The target is a bacterial STAS/SEC14 domain-containing protein.

Target sequence: MRFDIARDDERRQLIVTVSGPVTTEDVSKLIAAVRGESVSTYGLLYDAREIDVNGEMTAYYIRDLAASARLHAPLGGASIAIVTNNEALHGLARMYASLIEGSGYLVEVFQDRESAARWLDETSIDRH

Starting nanobody sequence: EVQLVESGGGLVQAGGSLRLSCVASGITISDRFLAWYRQPPGNERDWVATIWEGGTYYADSVKGRFTVSRDNAKNTLYLQMNSLEPEDTATYYCWDLRYNIWGQGTLVTVSS

A model of the two together, with the target as the first chain:
């Protein structure tokens, strides 16, 4: 898995673009990189449109990502937007959302990055 | 070659029950990541339920009413649907993660 992390400090968004097949090492590296940005109050945008989900290990990776999110949930909550472009990937994103239900996150799935970013703006906890 | 074939769809009254089957060929369903999706009329396919080694998972809209299971001896995935609502009307598909393949679908119509 390749990933790129971009900070948008004006919108208070962390934008993570992921692509290719997923490995255990890559998931661990992604989790560490996101935490290393030290912006737990930012909205989180995962652009997963280019990820390859055809591997048998994909379900374990989704569980690992969910477990990490639950373990590190900020006290004030946070918003996660997931961008997908096909029905299978959309369903996997919905499964992820169900796994972190009740952890203080708001999670929503979108078909394009602009809609996801706008939703993060509208649901930002720092709007209080 | 890998194929998934759904069956068991039909017309049922609200509050009723129906069991869908998905027979697999070319693969053994034990220990695989398999899912049910549904496509309501005029909409995209949406996730319903998943079964894999780590357990079973359900969309909020069906939780408590639907049960996914498998029979390894028959190489068949099942979806037991109880307390059906008109909003459950859709073509139901089974899906295999490894090969990213879909069945042809089976239509479920829930009347009020």
């Amino acid at each position: 898995m390749r990933f790129d992390i971009a900070r948008d400090d004006e919108r208070r968004q962390l934008i993570v673009t992921v692509s290719g097949p997923v490995t255990t090492e890559d998931v661990s590296k992604l989790i560490a990189a996101v935490r290393g940005e030290s912006v737990s109050t930012y909205g989180l945008l995962y652009d997963a449109r280019e990820i390859d989900v055809n591997g048998e290990m994909t379900a374990y990776y989704i569980r690992d990502l969910a477990a990490s999110a639950r373990l590190h949930a900020p006290l004030g909550g946070a918003s996660i937007a997931i961008v997908t472009n096909n029905e299978a990937l959309h369903g996997l994103a919905r499964m992820y959302a169900s796994l972190i239900e009740g952890s203080g996150y708001l999670v929503e799935v979108f078909q394009d990055r602009e809609s996801a970013a706008r939703w993060l703006d509208e649901t930002s906890i720092d709007r209080h | 070659e890998v194929q998934l074939v759904e069956s068991g769809g039909g017309l049922v009254q609200a509050g009723g029950s129906l069991r869908l089957s998905c027979v697999a060929s070319g693969i053994t369903i034990s220990d695989r990541f398999l899912a049910w999706y549904r496509q309501p009329p005029g909409n995209e396919r949406d996730w319903v339920a998943t079964i894999w080694e780590g357990g079973t998972y359900y969309a909020d809209s069906v939780k408590g009413r639907f049960t996914v299971s498998r029979d390894n001896a028959k190489n068949t995935l099942y979806l037991q649907m109880n307390s059906l609502e008109p909003e459950d009307t859709a073509t139901y598909y089974c899906w295999d993660l490894r090969y990213n393949i879909w069945g042809q679908g089976t239509l479920v119509t829930v009347s009020s």

Every structure and binding outcome here comes from computation, and none has been measured.

## Step 1: Y57A

Consider Y57A, in the binder's CDR2 loop: it lowers predicted affinity relative to the starting sequence, which remains our working design. Tyr57 rests against the target's Met95 and Leu99, and alanine is probably too short to cover this hydrophobic patch.

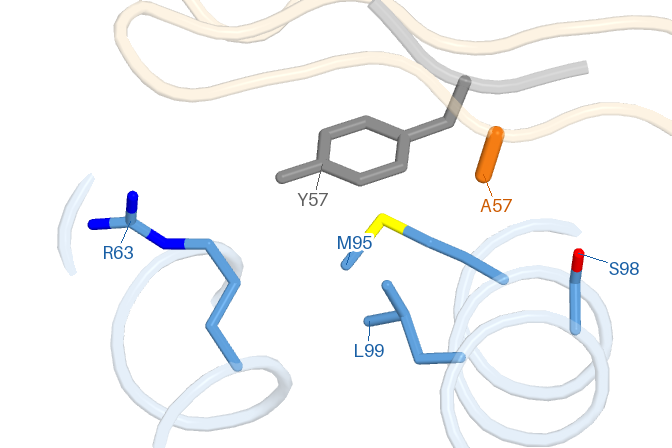
Y57A, with the old side chain in gray, the new one in orange, and target residues Arg63, Met95, Ser98 and Leu99 in blue. Throughout, dashed lines are the polar contacts of just the one model drawn; the description keeps to bonds found in a majority of the models.

## Step 2: R98N

The predicted outcome for R98N, in CDR3, is a large loss against the working design. Arg98 lies against the target's Glu56 and forms a salt bridge with it. Asparagine is neutral and shorter, so it likely sacrifices both charge pairing and packing.

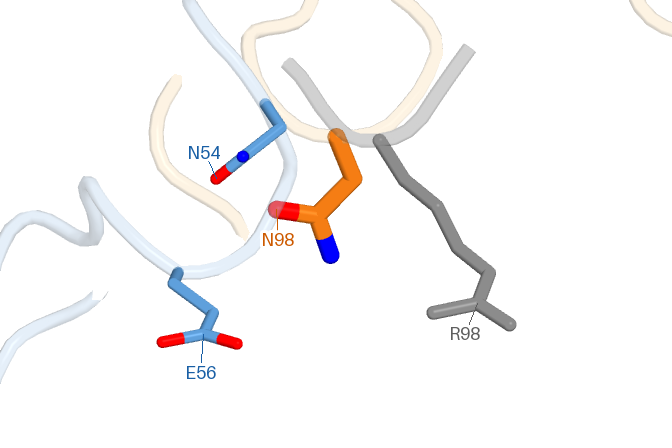
R98N beside the target's Asn54 and Glu56.

## Step 3: Y57R

The Y57R variant is predicted to associate far less readily than the working design. Arginine has the length that alanine lacked, but its charged tip is presumably a poor replacement for an aromatic ring beside the target's Met95 and Leu99.

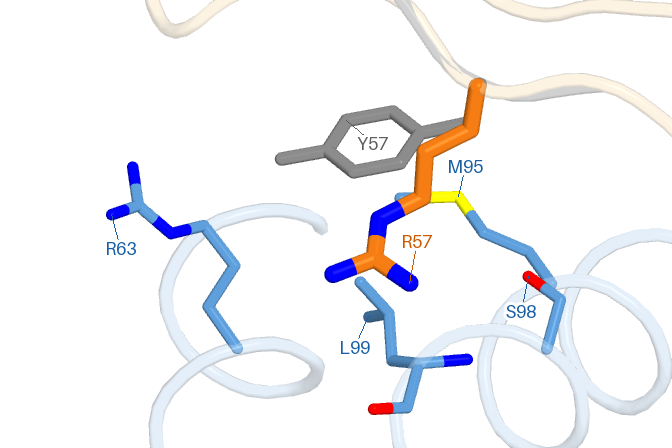
Y57R overlaid on the earlier pose, with the target's Arg63, Met95, Ser98 and Leu99.

## Step 4: L97A

There is reason to expect that L97A, in CDR3, makes binding much weaker. Leu97 only grazes the target's Val53, Asn54, Gly55, Thr58, Ala59 and Leu92. Light contacts may add up, though, and trimming the side chain could leave a gap among these residues.

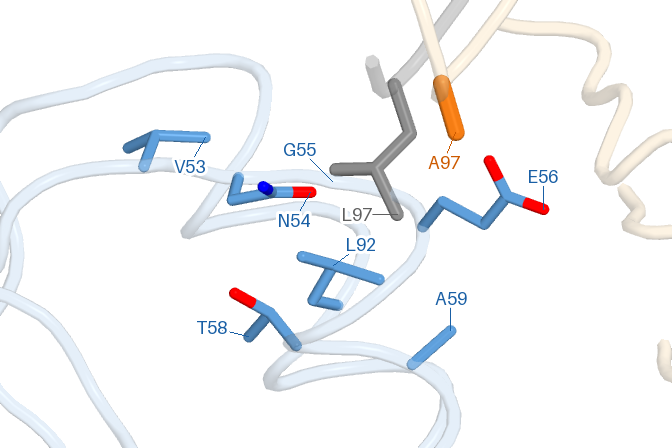
L97A among target residues including Val53, Thr58, Ala59 and Leu92.

## Step 5: W52V

Here's the takeaway for W52V: predicted binding deteriorates sharply. Trp52, in CDR2, lays its broad rings against Ala59, Tyr60 and Arg63 on a target helix. Valine is also hydrophobic, but probably too small to span that surface.

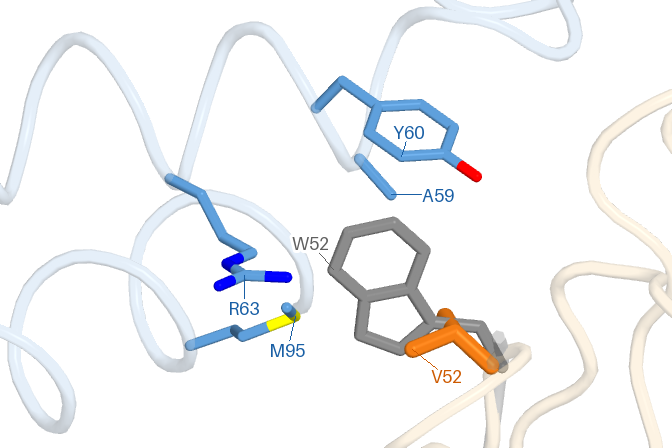
W52V overlaid on the earlier pose, with the target's Ala59, Tyr60, Arg63 and Met95.

## Step 6: Y58N

Consider Y58N, also in CDR2, which leaves modelled affinity far below the working design's. The binder's Tyr58 merely brushes the target's Ser98, so the contacts don't explain a loss this large. The starting sequence still stands.

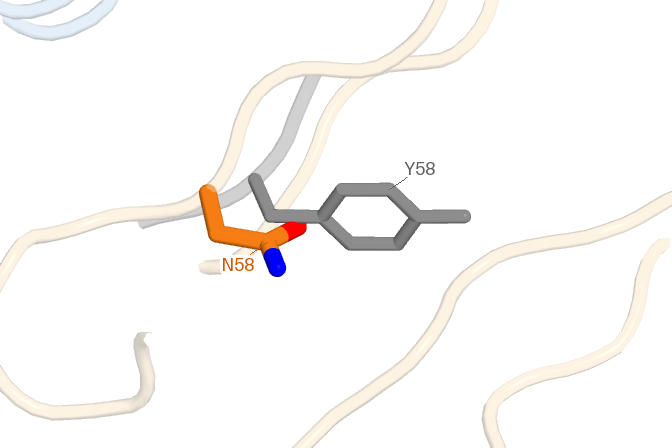
Y58N, with no target residue near enough to be drawn.

## Step 7: R98W

For R98W, the computed outcome is a loss against the working design. Tryptophan cannot keep the salt bridge to the target's Glu56. Its bulk might preserve some packing, which would fit a milder penalty than asparagine's, but there is no reliable pose to check.

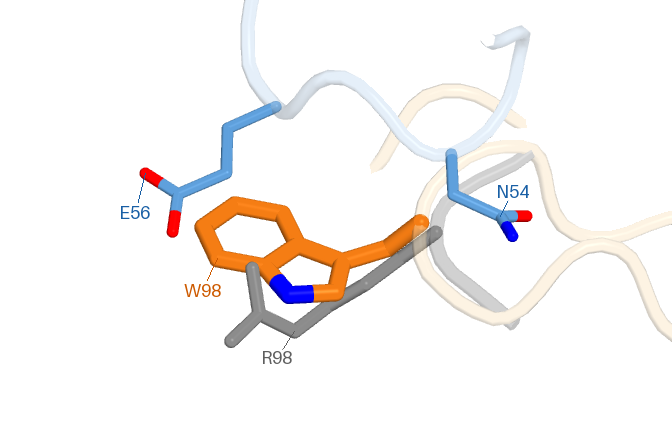
R98W beside the target's Asn54 and Glu56.

## Step 8: G54W

The G54W variant is predicted to associate more readily, and it becomes the working design. Gly54, in the binder's CDR2, has no consistent contact with the target. Tryptophan reaches the target's Tyr60 and Arg63, whose flat aromatic and guanidinium groups are plausible partners for its rings.

CDR3 gains contacts too. Leu97 settles against the target's Ala59, Asn100 meets the target's Val53, and Arg98 forms a backbone-to-backbone hydrogen bond with the target's Gly55. These may supply part of the benefit.

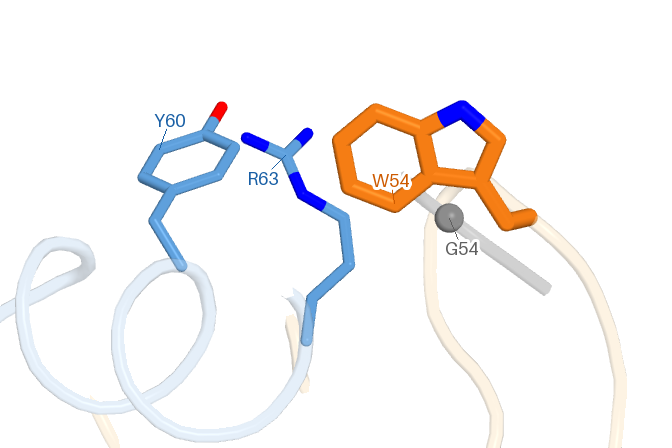
G54W beside the target's Tyr60 and Arg63.

## Step 9: Y57R

With Trp54 in place, we can expect Y57R to make binding much weaker, as it did before. Tyr57 leans on the target's Leu99 in the working design, and that nonpolar neighbor again seems ill suited to a charged side chain.

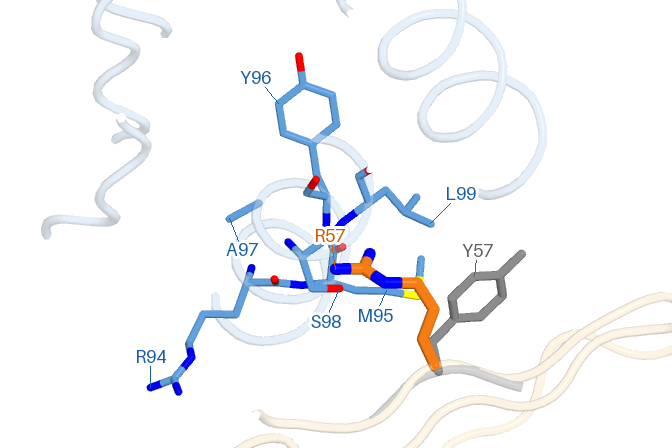
Y57R overlaid on the earlier pose, with target residues Arg94 through Leu99.

## Step 10: F33Y

The takeaway for F33Y, in CDR1, is that predicted binding falls steeply. Phe33 sits against the target's Ala59, Leu92 and Met95. Tyrosine adds just a hydroxyl, but burying it among side chains that offer no good hydrogen bond is likely costly, and space may be tight.

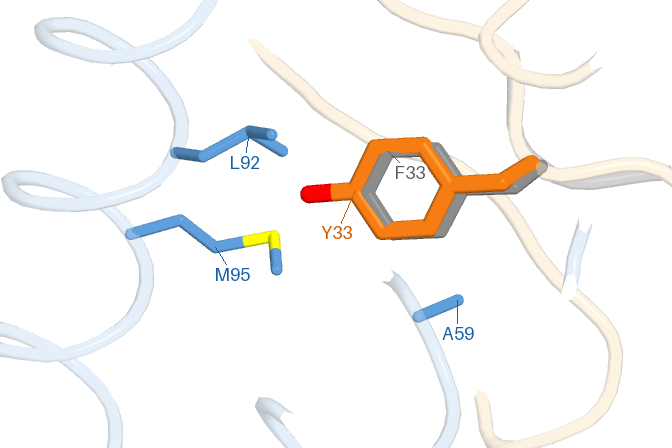
F33Y overlaid on the earlier pose, with the target's Ala59, Leu92 and Met95.

## Step 11: R98L

Consider R98L: relative to the working design, predicted affinity is lowered. Leucine does touch the target's Glu56, but the salt bridge is gone, as is the backbone hydrogen bond to the target's Gly55. Packing alone apparently cannot replace them.

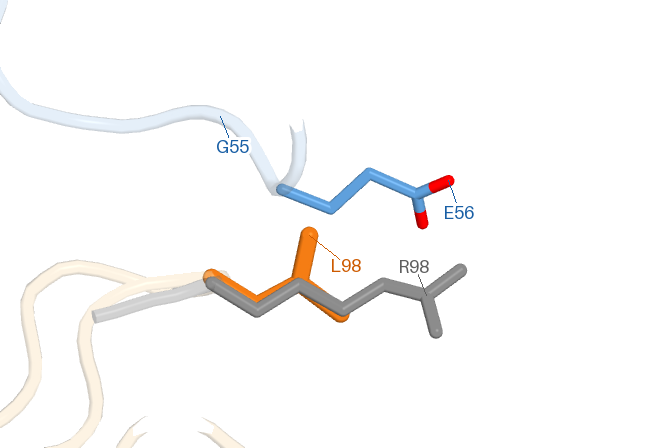
R98L beside the target's Gly55 and Glu56.

## Step 12: N100T

The modelled outcome for N100T, in CDR3, is a large loss. In the working design, Asn100 rests on the target's Val53. Threonine branches close to the backbone and might disturb the binder's loop, though this contact alone doesn't account for the drop.

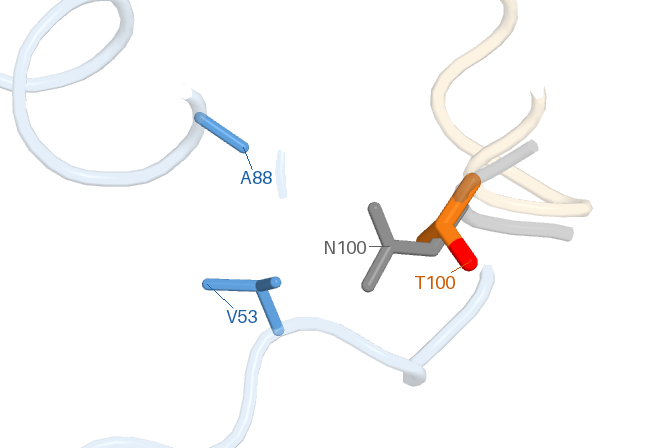
N100T with the target's Val53 and Ala88.

## Step 13: L97F

The L97F variant is expected to associate much less readily than the working design. Leu97 now nestles against the target's Gly55, Thr58 and Ala59. Phenylalanine is hydrophobic too, but larger and flatter. Since alanine also fares badly, the site seems to need a particular size and shape.

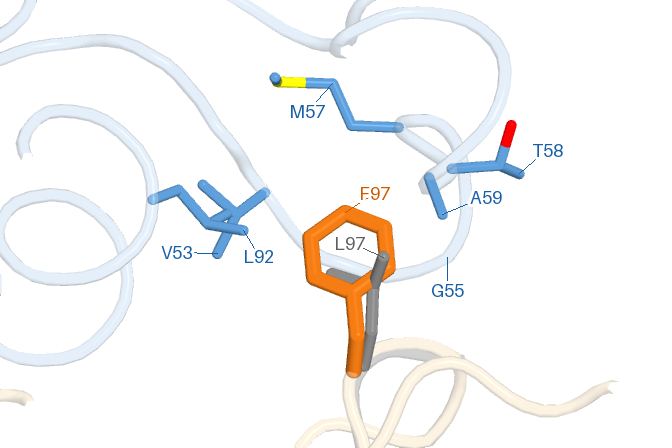
L97F among target residues including Gly55, Thr58, Ala59 and Leu92.

## Step 14: R98K

There is reason to expect that R98K makes binding stronger, and it joins G54W in the working design. Lysine keeps the backbone hydrogen bond to the target's Gly55 and the salt bridge to its Glu56, and adds packing against that glutamate. Meanwhile, the binder's Asn100 loses contact with the target's Val53.

Unlike asparagine, tryptophan and leucine, lysine preserves the positive charge, and its slimmer tip may fit this target loop better than arginine's.

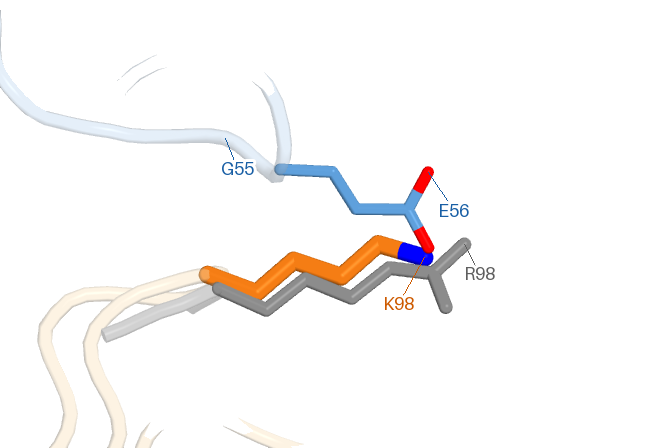
R98K beside the target's Gly55 and Glu56.

## Step 15: L97N

Here's the takeaway for L97N: computed binding deteriorates badly. Leu97 contacts the target's Thr58 and Ala59 in the working design. Asparagine is similar in size but polar, suggesting that the position needs hydrophobic character as well as fit.

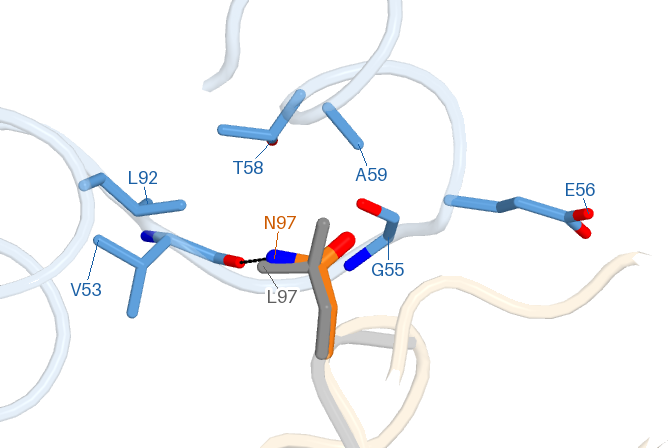
L97N among target residues including Val53, Thr58, Ala59 and Leu92.

## Step 16: F33L

Consider F33L, which raises predicted affinity and is carried into the working design. Leucine keeps phenylalanine's contacts with the target's Leu92 and Met95 but gives up Ala59.

Nearby, the binder's Trp52 picks up the target's Ile62 and Leu99, Tyr57 gains the target's Ser98, and Leu97 lets go of the target's Ala59. A smaller nonpolar residue at position 33 may allow CDR2 to settle more snugly.

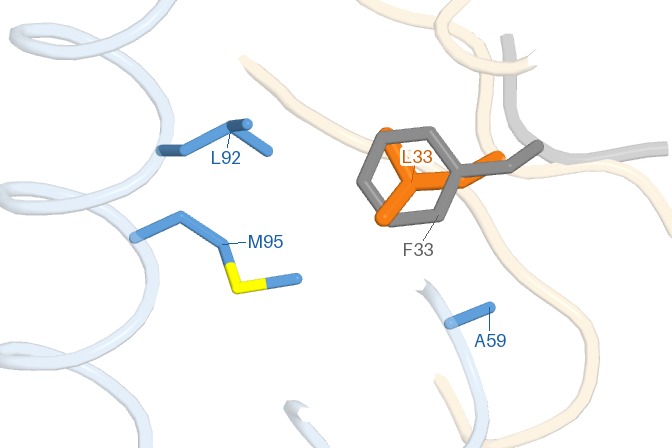
F33L with the target's Ala59, Leu92 and Met95.

## Step 17: L33I

Against the working design, the predicted outcome for L33I is a large loss, so leucine stays. Leu33 presses on the target's Leu92 and Met95. Isoleucine has the same atoms but branches nearer the backbone, which may spoil that fit.

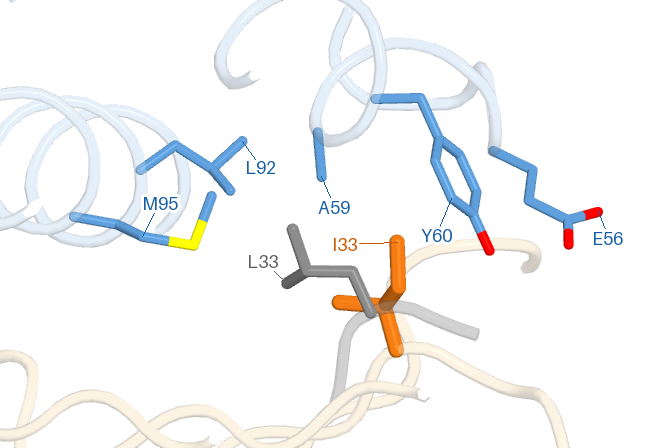
L33I with the target's Glu56, Ala59, Tyr60, Leu92 and Met95.

## What this target wants

The best design overall is F33L/G54W/R98K. It is predicted to bind far better than the starting nanobody, with a confidently modelled interface.

Final sequence: EVQLVESGGGLVQAGGSLRLSCVASGITISDRLLAWYRQPPGNERDWVATIWEWGTYYADSVKGRFTVSRDNAKNTLYLQMNSLEPEDTATYYCWDLKYNIWGQGTLVTVSS

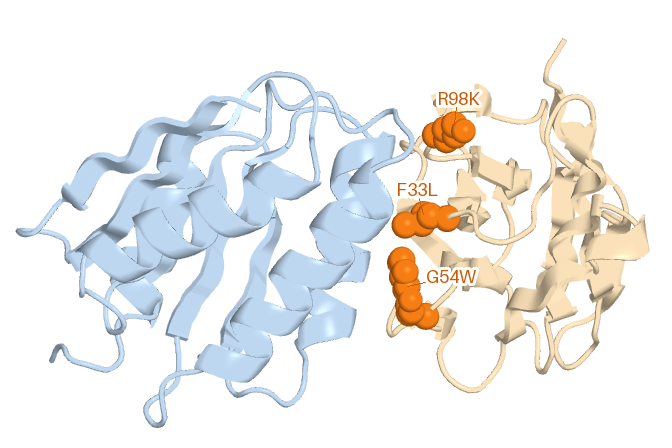
The final complex, with the target in pale blue, the binder in pale orange and the F33L/G54W/R98K side chains as orange spheres.

The predictions favor nonpolar and aromatic side chains across the target's helices. At binder position 33, leucine suits the target's Leu92 and Met95 best among the residues tried. In CDR2, Trp52 spans both helices, Trp54 covers the target's Ala59, Tyr60 and Arg63, and Tyr57 covers its Met95, Ser98 and Leu99.

Along the target's loop from Val53 to Glu56, the predictions favor a closely fitted CDR3: leucine at 97, a positive charge at 98, preferably lysine, and asparagine over threonine at 100.

The binder's framework also contributes contacts, though no step tests them. Tyr37 hydrogen-bonds to the backbone of the target's Ala88, and Trp47 lies on its Gly91, Arg94 and Met95. Arg45 and Lys63 form salt bridges with the target's Glu87 and Glu101, respectively.

The predictions argue against shrinking the binder's aromatics at 52, 57 or 58, putting arginine at 57, removing the charge at 98, or making 97 smaller, bulkier or polar. Even conservative substitutions call for care: at position 33, an added hydroxyl or a shifted branch brings a large predicted loss.